Engineer: The target is an isochorismatase-like domain-containing protein from Pseudomonadota, possibly just one domain of it, and the binder is a nanobody.

Target sequence: MNTLSDAAECLLLVVDVQQHIAQSIPNKVIKRVVKNTNLLMRAAGILNIPIILTERNPDTLGGTELSILSLIEPKNIFSKTHFSACKNKAIANAIDTAKRSQIVLTGTEAHVSILQTATDLLLRGYTVFVVEDSICARTLENYQNALSRLSRSGAIMTCAESVIFEWVEDSENSKFRKVQSLLN

Starting nanobody: QVQLVESGGGSVQAGGSLRLSCAASGQTGSIDFVGWFRQAPGKEREGVAALFASSGRTYYADSVKGRFTVSLDNAKNTVYLQMNSLKPEDTALYYCAARLGSSSDYDYPPFLAYWGQGTQVTVSA

Computed backbone of the complex, before any changes:
Amino acid sequence: MNTLSDAAECLLLVVDVQQHIAQSIPNKVIKRVVKNTNLLMRAAGILNIPIILTERNPDTLGGTELSILSLIEPKNIFSKTHFSACKNKAIANAIDTAKRSQIVLTGTEAHVSILQTATDLLLRGYTVFVVEDSICARTLENYQNALSRLSRSGAIMTCAESVIFEWVEDSENSKFRKVQSLLN
Amino acid sequence: QVQLVESGGGSVQAGGSLRLSCAASGQTGSIDFVGWFRQAPGKEREGVAALFASSGRTYYADSVKGRFTVSLDNAKNTVYLQMNSLKPEDTALYYCAARLGSSSDYDYPPFLAYWGQGTQVTVSA
């Protein structure tokens, strides 16, 4: 069983990091999620890992946070109404077409879209990494409940720095210094 | 290689307007994303407004929505930020940043690396 993320097998799925969802989340929490998601997206770019980004009801909940938007092409941004990204046919097809066996999840909210998306991805046979310091909820209680439930469902609970070092794998990797500079 | 130069900053009284410009030069591809960012003293840099050139999609931070408008003049390769109904909390150093169109789907480098030097906006009460 592979519990390490692999740059050649990963897709980064960024879920619902949207302006109006962010308003209900404590400021320090959402800033950490945005920072770590930005970090993962920049590392993914350096390492040629595909990224898919979702927005739930963006006409009502606003668009994705700007620093995250700056790292994605519009063709990889999908709108949905379901909490699970997998329930949207276009998103499910984009994930399948990427031909990646591992999905790294970031975004909001841990106990809603993240939980339901991870559950559906696991049922579809993907290995799912949930990046604990890149997801959040409006309350600590819902966040903690979501982490427990995600882990029991077979998701691999991880953090952004672990994912990035797993992607690089070797400190002599030619891209290591560039990726390491992102970590400060 | 792209060079971005901001202009149009200055001092205004609350309720006033300014129009920031970001002129791009030296490019050999299309700019596909331009964003305006700002940083107030002692605060982190925040995104203010953005435009995807190909789709025309715009984004605004809640704090400026309805007051600021981003636009692009393709003929002049210049991005504008029209700032109306300015407030003292809009005081900041404003930067534009740009990303070139992708050369491939997997060539997504962190070269939203074209940043201007910034232009100061000061709004007095």

Where is the site?

Analyst: It centres on the target's helical L66, S67, L69, S70 and L71 and the loop from I72 to N76, with polar residues such as Q19 and E55 nearby. Numbering is sequential along each chain, without an antibody scheme. All structures and outcomes here are model predictions, plausible but unconfirmed by experiment.

Engineer: What does the first trial, Y59K in the binder's CDR2, do?

Analyst: It is predicted to be severely damaging. Y59 lies against target G63, L66 and L69, and with lysine the model finds no reliable binding arrangement. A charged tip probably suits this nonpolar patch poorly.

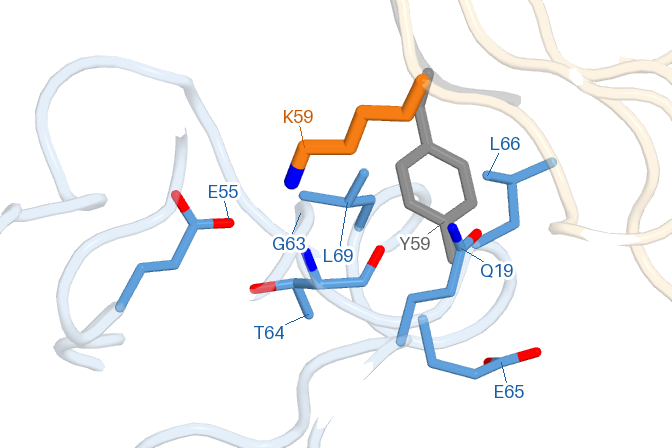
Y59K overlaid on the earlier pose near target G63, L66 and L69, with the old side chain gray, the new one orange and target residues blue. Here and below, any dashes link polar atoms that lie close in one sampled model; the description keeps to bonds found in a majority of the models.

Engineer: What about F33I in CDR1?

Analyst: It underperforms badly in silico. F33 rests on target L69 and S70, while the isoleucine variant cannot be placed with confidence. Isoleucine is hydrophobic too, so the ring's size and flat shape may matter.

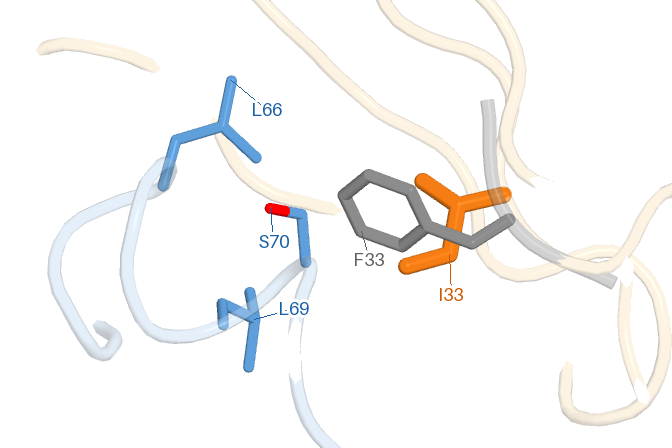
F33I beside target L66, L69 and S70.

Engineer: And F33H?

Analyst: This too is predicted to be highly damaging, and its placement is uncertain. Histidine is aromatic but smaller and more polar. Together, these replacements suggest that target L69 and S70 favor a large nonpolar ring.

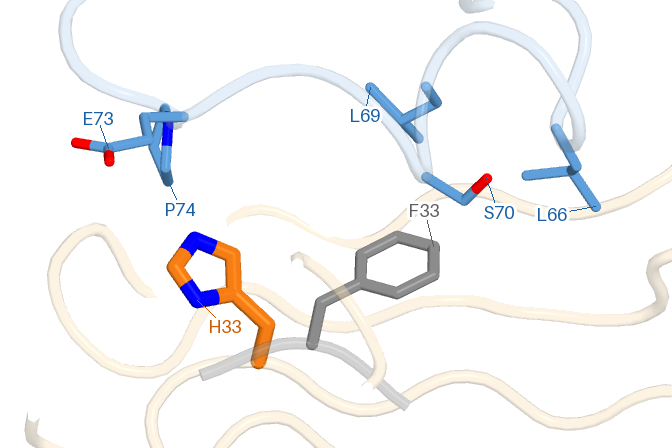
F33H near target L69, S70 and E73.

Engineer: How does F111R in CDR3 fare?

Analyst: It outperforms the starting design in silico and becomes the running best. F111 has no lasting target contact, and arginine only grazes target L71, which explains little. Replacing an unused hydrophobic ring with a water-friendly group may help.

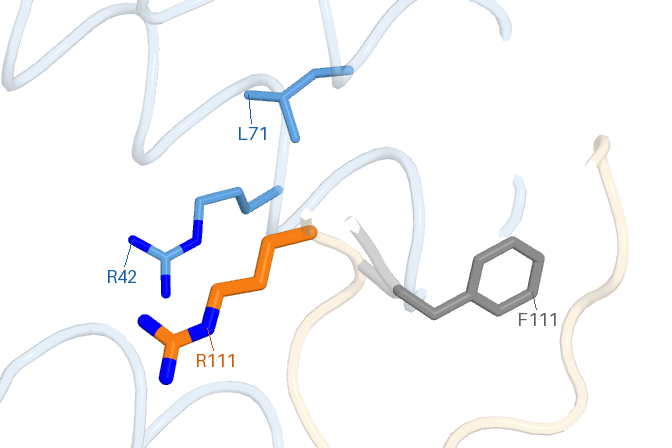
F111R with target R42 and L71.

Engineer: What happens with D107Y, also in CDR3?

Analyst: The replacement is predicted to be strongly damaging. The aspartate only brushes target K178, yet tyrosine leaves the complex poorly defined. So faint a contact does not account for the loss.

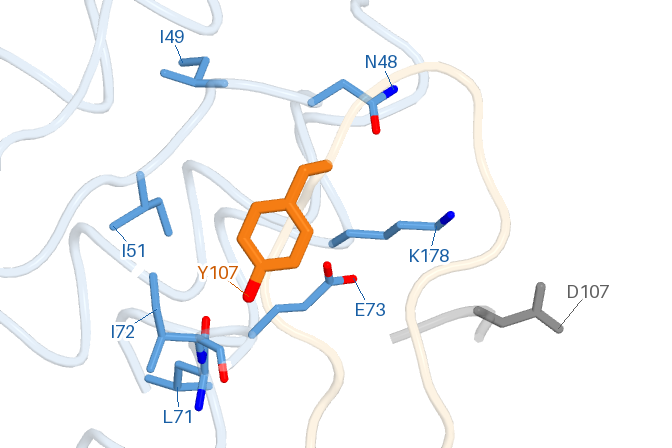
D107Y overlaid on the earlier pose, with target N48, E73 and K178.

Engineer: And S55L in CDR2?

Analyst: It underperforms the running best by a wide margin in silico. Serine just reaches target P74, and the leucine variant has no dependable placement. The contacts leave the cause open.

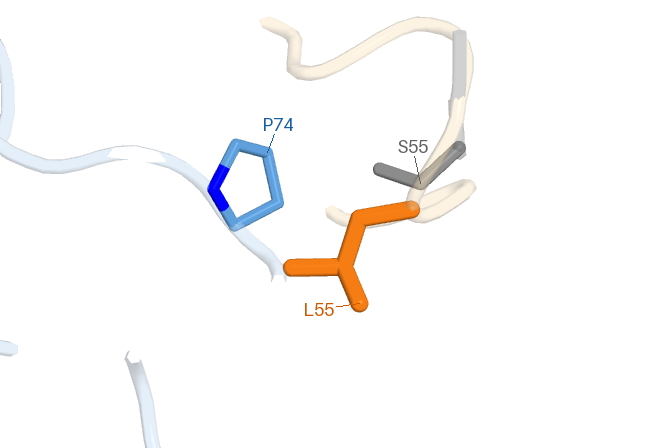
S55L beside target P74.

Engineer: What does R99Y do in CDR3?

Analyst: It is predicted to be very damaging. R99 lies against target S70 and hydrogen-bonds to the backbone of S70 and I72. With tyrosine, no convincing complex emerges. Backbone carbonyls welcome a flexible, positively charged donor, which a rigid phenol probably cannot imitate.

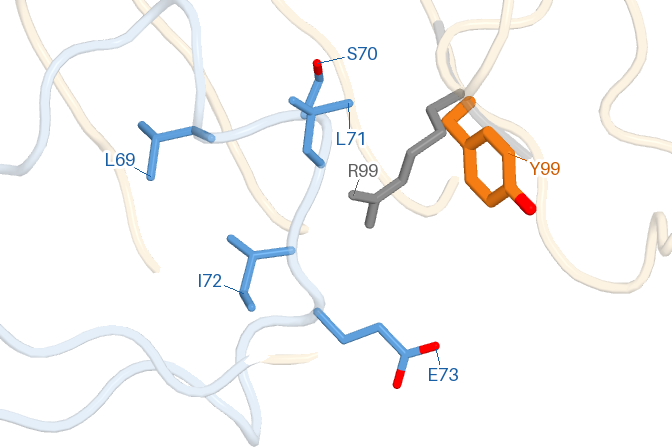
R99Y overlaid on the earlier pose near target S70, I72 and E73.

Engineer: What about L112E in the same loop?

Analyst: It is predicted to be advantageous and joins F111R in the running best. Leucine rests on target S70, whereas glutamate forms a salt bridge with target R42, a plausible source of the gain. Binder Y108 also picks up target N48, while binder D62 loses its packing against target Q19.

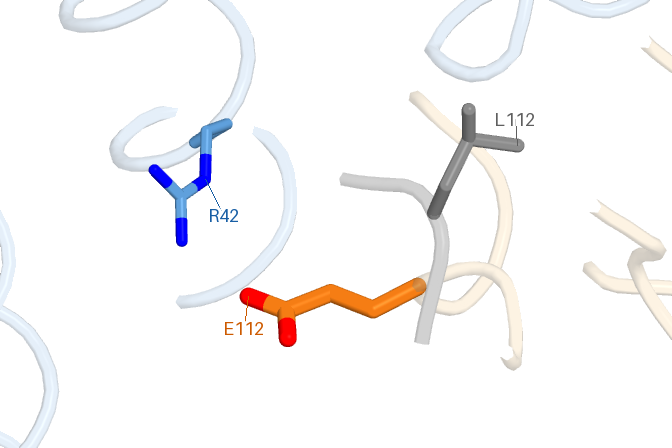
L112E and target R42, with the old binder overlaid on the new pose.

Engineer: How do R57K and Y59F do together in CDR2?

Analyst: The pair underperforms heavily in silico. In the running best, R57 makes a salt bridge with target E55, while Y59 hydrogen-bonds to that glutamate and covers target G63, T64, L66 and L69. The variant has no trustworthy placement. Shortening the cation and removing the hydroxyl could both loosen the hold on E55, but their effects cannot be separated.

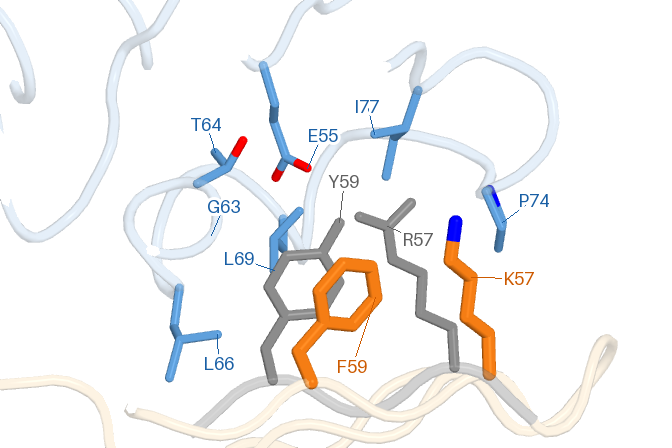
R57K and Y59F near target E55, L66 and L69.

Engineer: What comes of S55M?

Analyst: It is predicted to be severely damaging. Methionine lies against target P74, as serine now does, and binder Y59 loses contact with target T64. That modest shift hardly explains so large a drop.

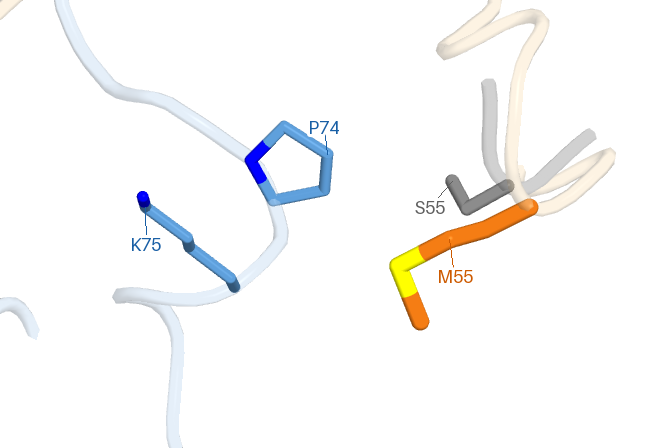
S55M beside target P74 and K75.

Engineer: And R99K?

Analyst: This replacement outperforms the running best in silico and is carried forward. Lysine keeps arginine's current hydrogen bond to the target S70 backbone and its salt bridge with target E73, and adds packing against S70. Binder D107 gains contact with target K75, and binder R111 a backbone hydrogen bond with E73, although binder E44 loses its salt bridge with target K31. The slimmer cation may let CDR3 settle more closely.

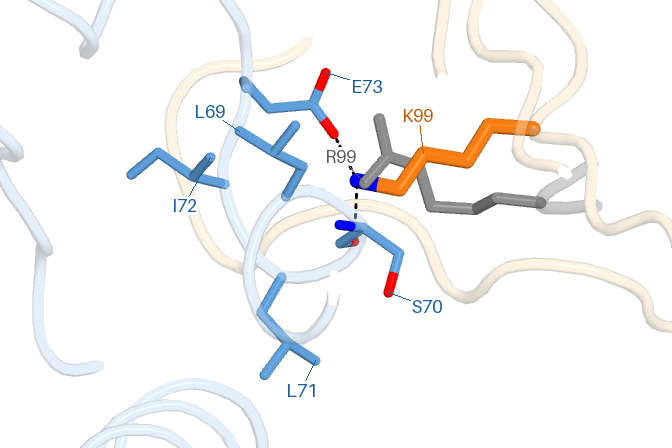
R99K with target S70, I72 and E73.

Engineer: What does Y108T do in CDR3?

Analyst: It underperforms sharply in silico. Tyrosine lies against target N48 and P50, while threonine makes no sustained contact. Binder K99, D107 and P110 also lose packing against target S70, K75 and L71, respectively. At this stage, the ring may help support the surrounding loop.

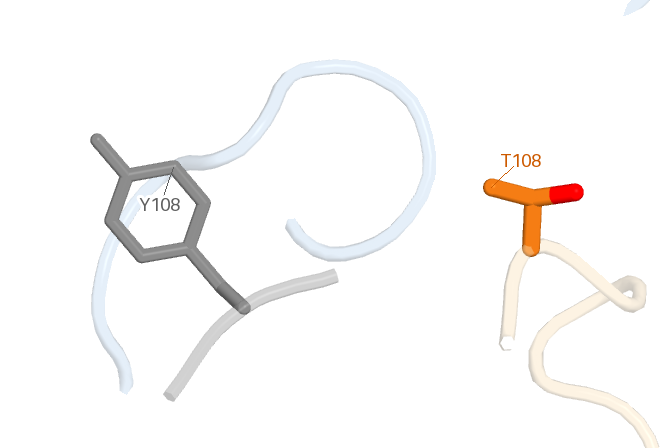
Y108T, with the old binder overlaid on the new pose and no target residue near enough to draw.

Engineer: What about P110A with A113P, both in CDR3?

Analyst: Together they are predicted to be advantageous, and both enter the running best. P110 rests on target L71 and I72, whereas alanine lightly meets target M41, G45, I51 and L71. Position 113 goes from no regular contact to skimming target S70 and L71.

Binder framework residue F37 now reaches target L66 and S67, and D62 regains its packing on target Q19. Lost are the binder's Y59 hydrogen bond to target E55, K99 packing on S70 and R111 backbone bond to E73. Proline restricts the backbone, so moving it may reshape the loop, but neither replacement can be credited alone.

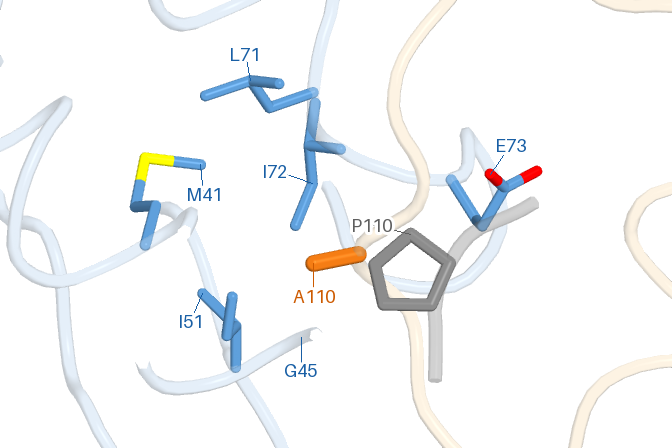
P110A near target M41, G45, I51 and L71.

Engineer: How does S55L fare on this background?

Analyst: Here it outperforms the running best in silico and is kept. Serine by now has no stable contact, while leucine lies against target P74, a suitable nonpolar partner. Binder D32 also no longer sits close to the like-charged target E73. Since leucine and methionine fared badly earlier, the intervening replacements may have changed how this position meets the target.

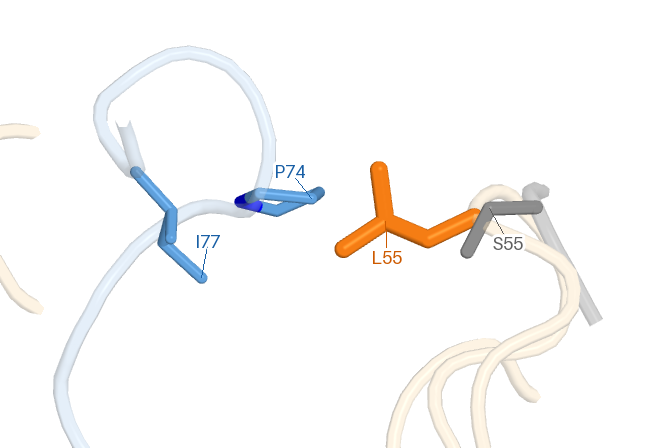
S55L with target P74 and I77.

Engineer: What happens with Y59I?

Analyst: It is predicted to be tolerated, without displacing the running best. Of tyrosine's target partners G63, L66 and L69, isoleucine keeps only L66, and binder D62 loses its packing and backbone hydrogen bond with target Q19. A smaller hydrophobic group apparently suffices here on this background.

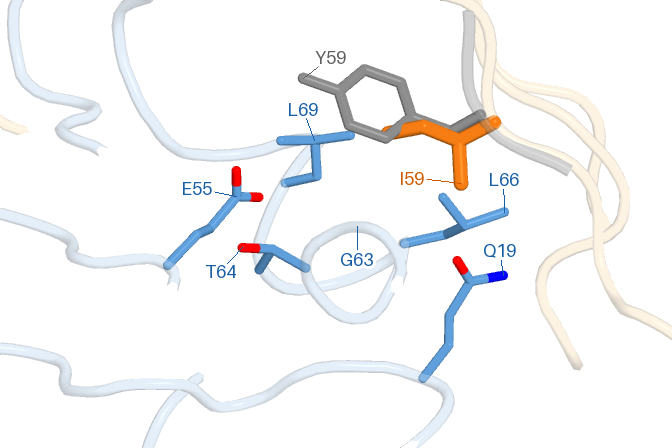
Y59I near target G63, L66 and L69.

Engineer: And Y108F?

Analyst: In silico it is level with the running best, which keeps tyrosine. Either ring lies against target E73, so the hydroxyl seems dispensable.

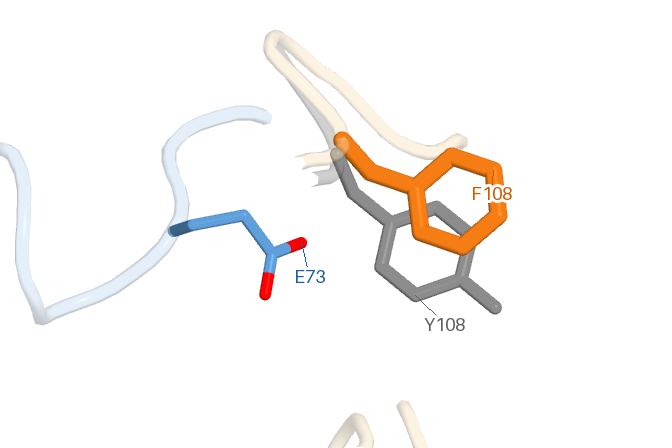
Y108F beside target E73.

Engineer: What does P109G do in CDR3?

Analyst: It is predicted to be tolerated, and is not carried forward. Proline nestles against target N48, I49 and I51, while glycine instead makes a backbone-to-backbone hydrogen bond with I49. Binder S103 and Y106 gain contact with target E73, and Y108 with N48. These additions may offset the missing proline ring.

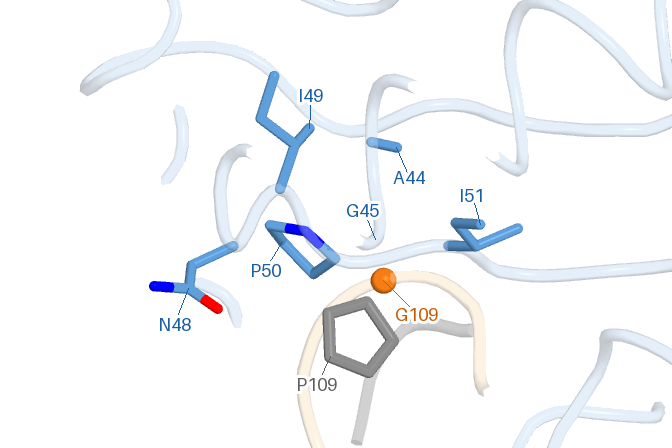
P109G near target N48, I49 and I51.

Engineer: How about D107F with Y108G?

Analyst: The pair is predicted to be tolerated, leaving the running best unchanged. Position 107 trades a salt bridge with target K75 for packing against target P50, I52, A94 and A98. Position 108 goes from resting on target E73 to merely brushing E73 and N76. Binder D62 gains a hydrogen bond to target Q19 and D105 a backbone one to K75, while P109 leaves target I49 and I51. The new ring may compensate for the lost one, though neither replacement is tested alone.

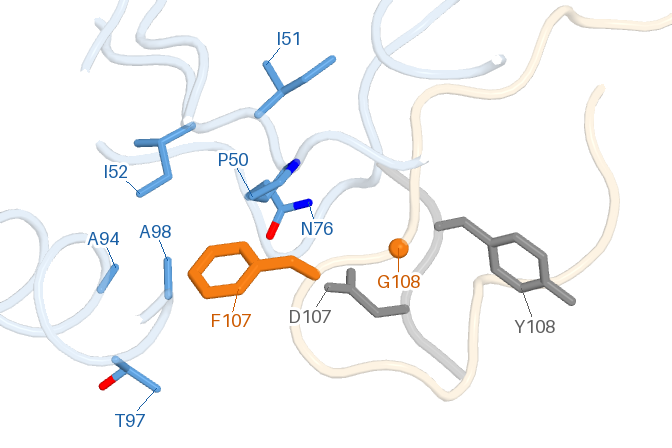
D107F and Y108G near target P50, I52, A94 and A98, with the old binder overlaid on the new pose.

Engineer: Which design is best overall?

Analyst: The one carrying S55L, R99K, P110A, F111R, L112E and A113P. It far outperforms the start in silico, with a confidently modelled interface.

Final nanobody: QVQLVESGGGSVQAGGSLRLSCAASGQTGSIDFVGWFRQAPGKEREGVAALFASLGRTYYADSVKGRFTVSLDNAKNTVYLQMNSLKPEDTALYYCAAKLGSSSDYDYPAREPYWGQGTQVTVSA

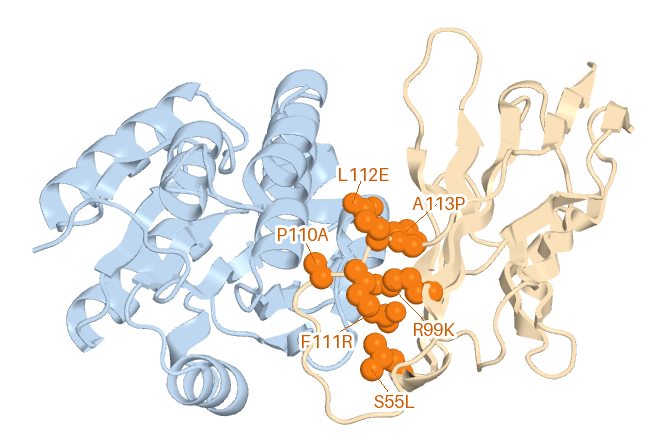
The final complex, with the target pale blue, the binder pale orange and side chains that differ from the start as orange spheres.

Engineer: What does this target want from a binder?

Analyst: The predictions favor nonpolar cover over target L66, L69, P74 and I77, supplied by binder F33, F37, F52, L55 and Y59. Position 33 prefers phenylalanine, position 59 can accept isoleucine, and leucine at 55 helps only on the later background.

Around that core, they favor complementary polar groups: binder R57 for target E55, K99 for the S70 and I72 backbone and E73, R111 for E73, E112 for R42, and D107 for K75. Binder D62 hydrogen-bonds with target Q19, H20 and Q23, though it is never varied. In CDR3, A110 and P113 are favored as a pair, and 108 accepts tyrosine or phenylalanine.

The predictions argue against lysine at 59, isoleucine or histidine at 33, tyrosine at 99, and R57K combined with Y59F. S55M, D107Y and Y108T also fare badly where tried, but those positions appear sensitive to the rest of the design.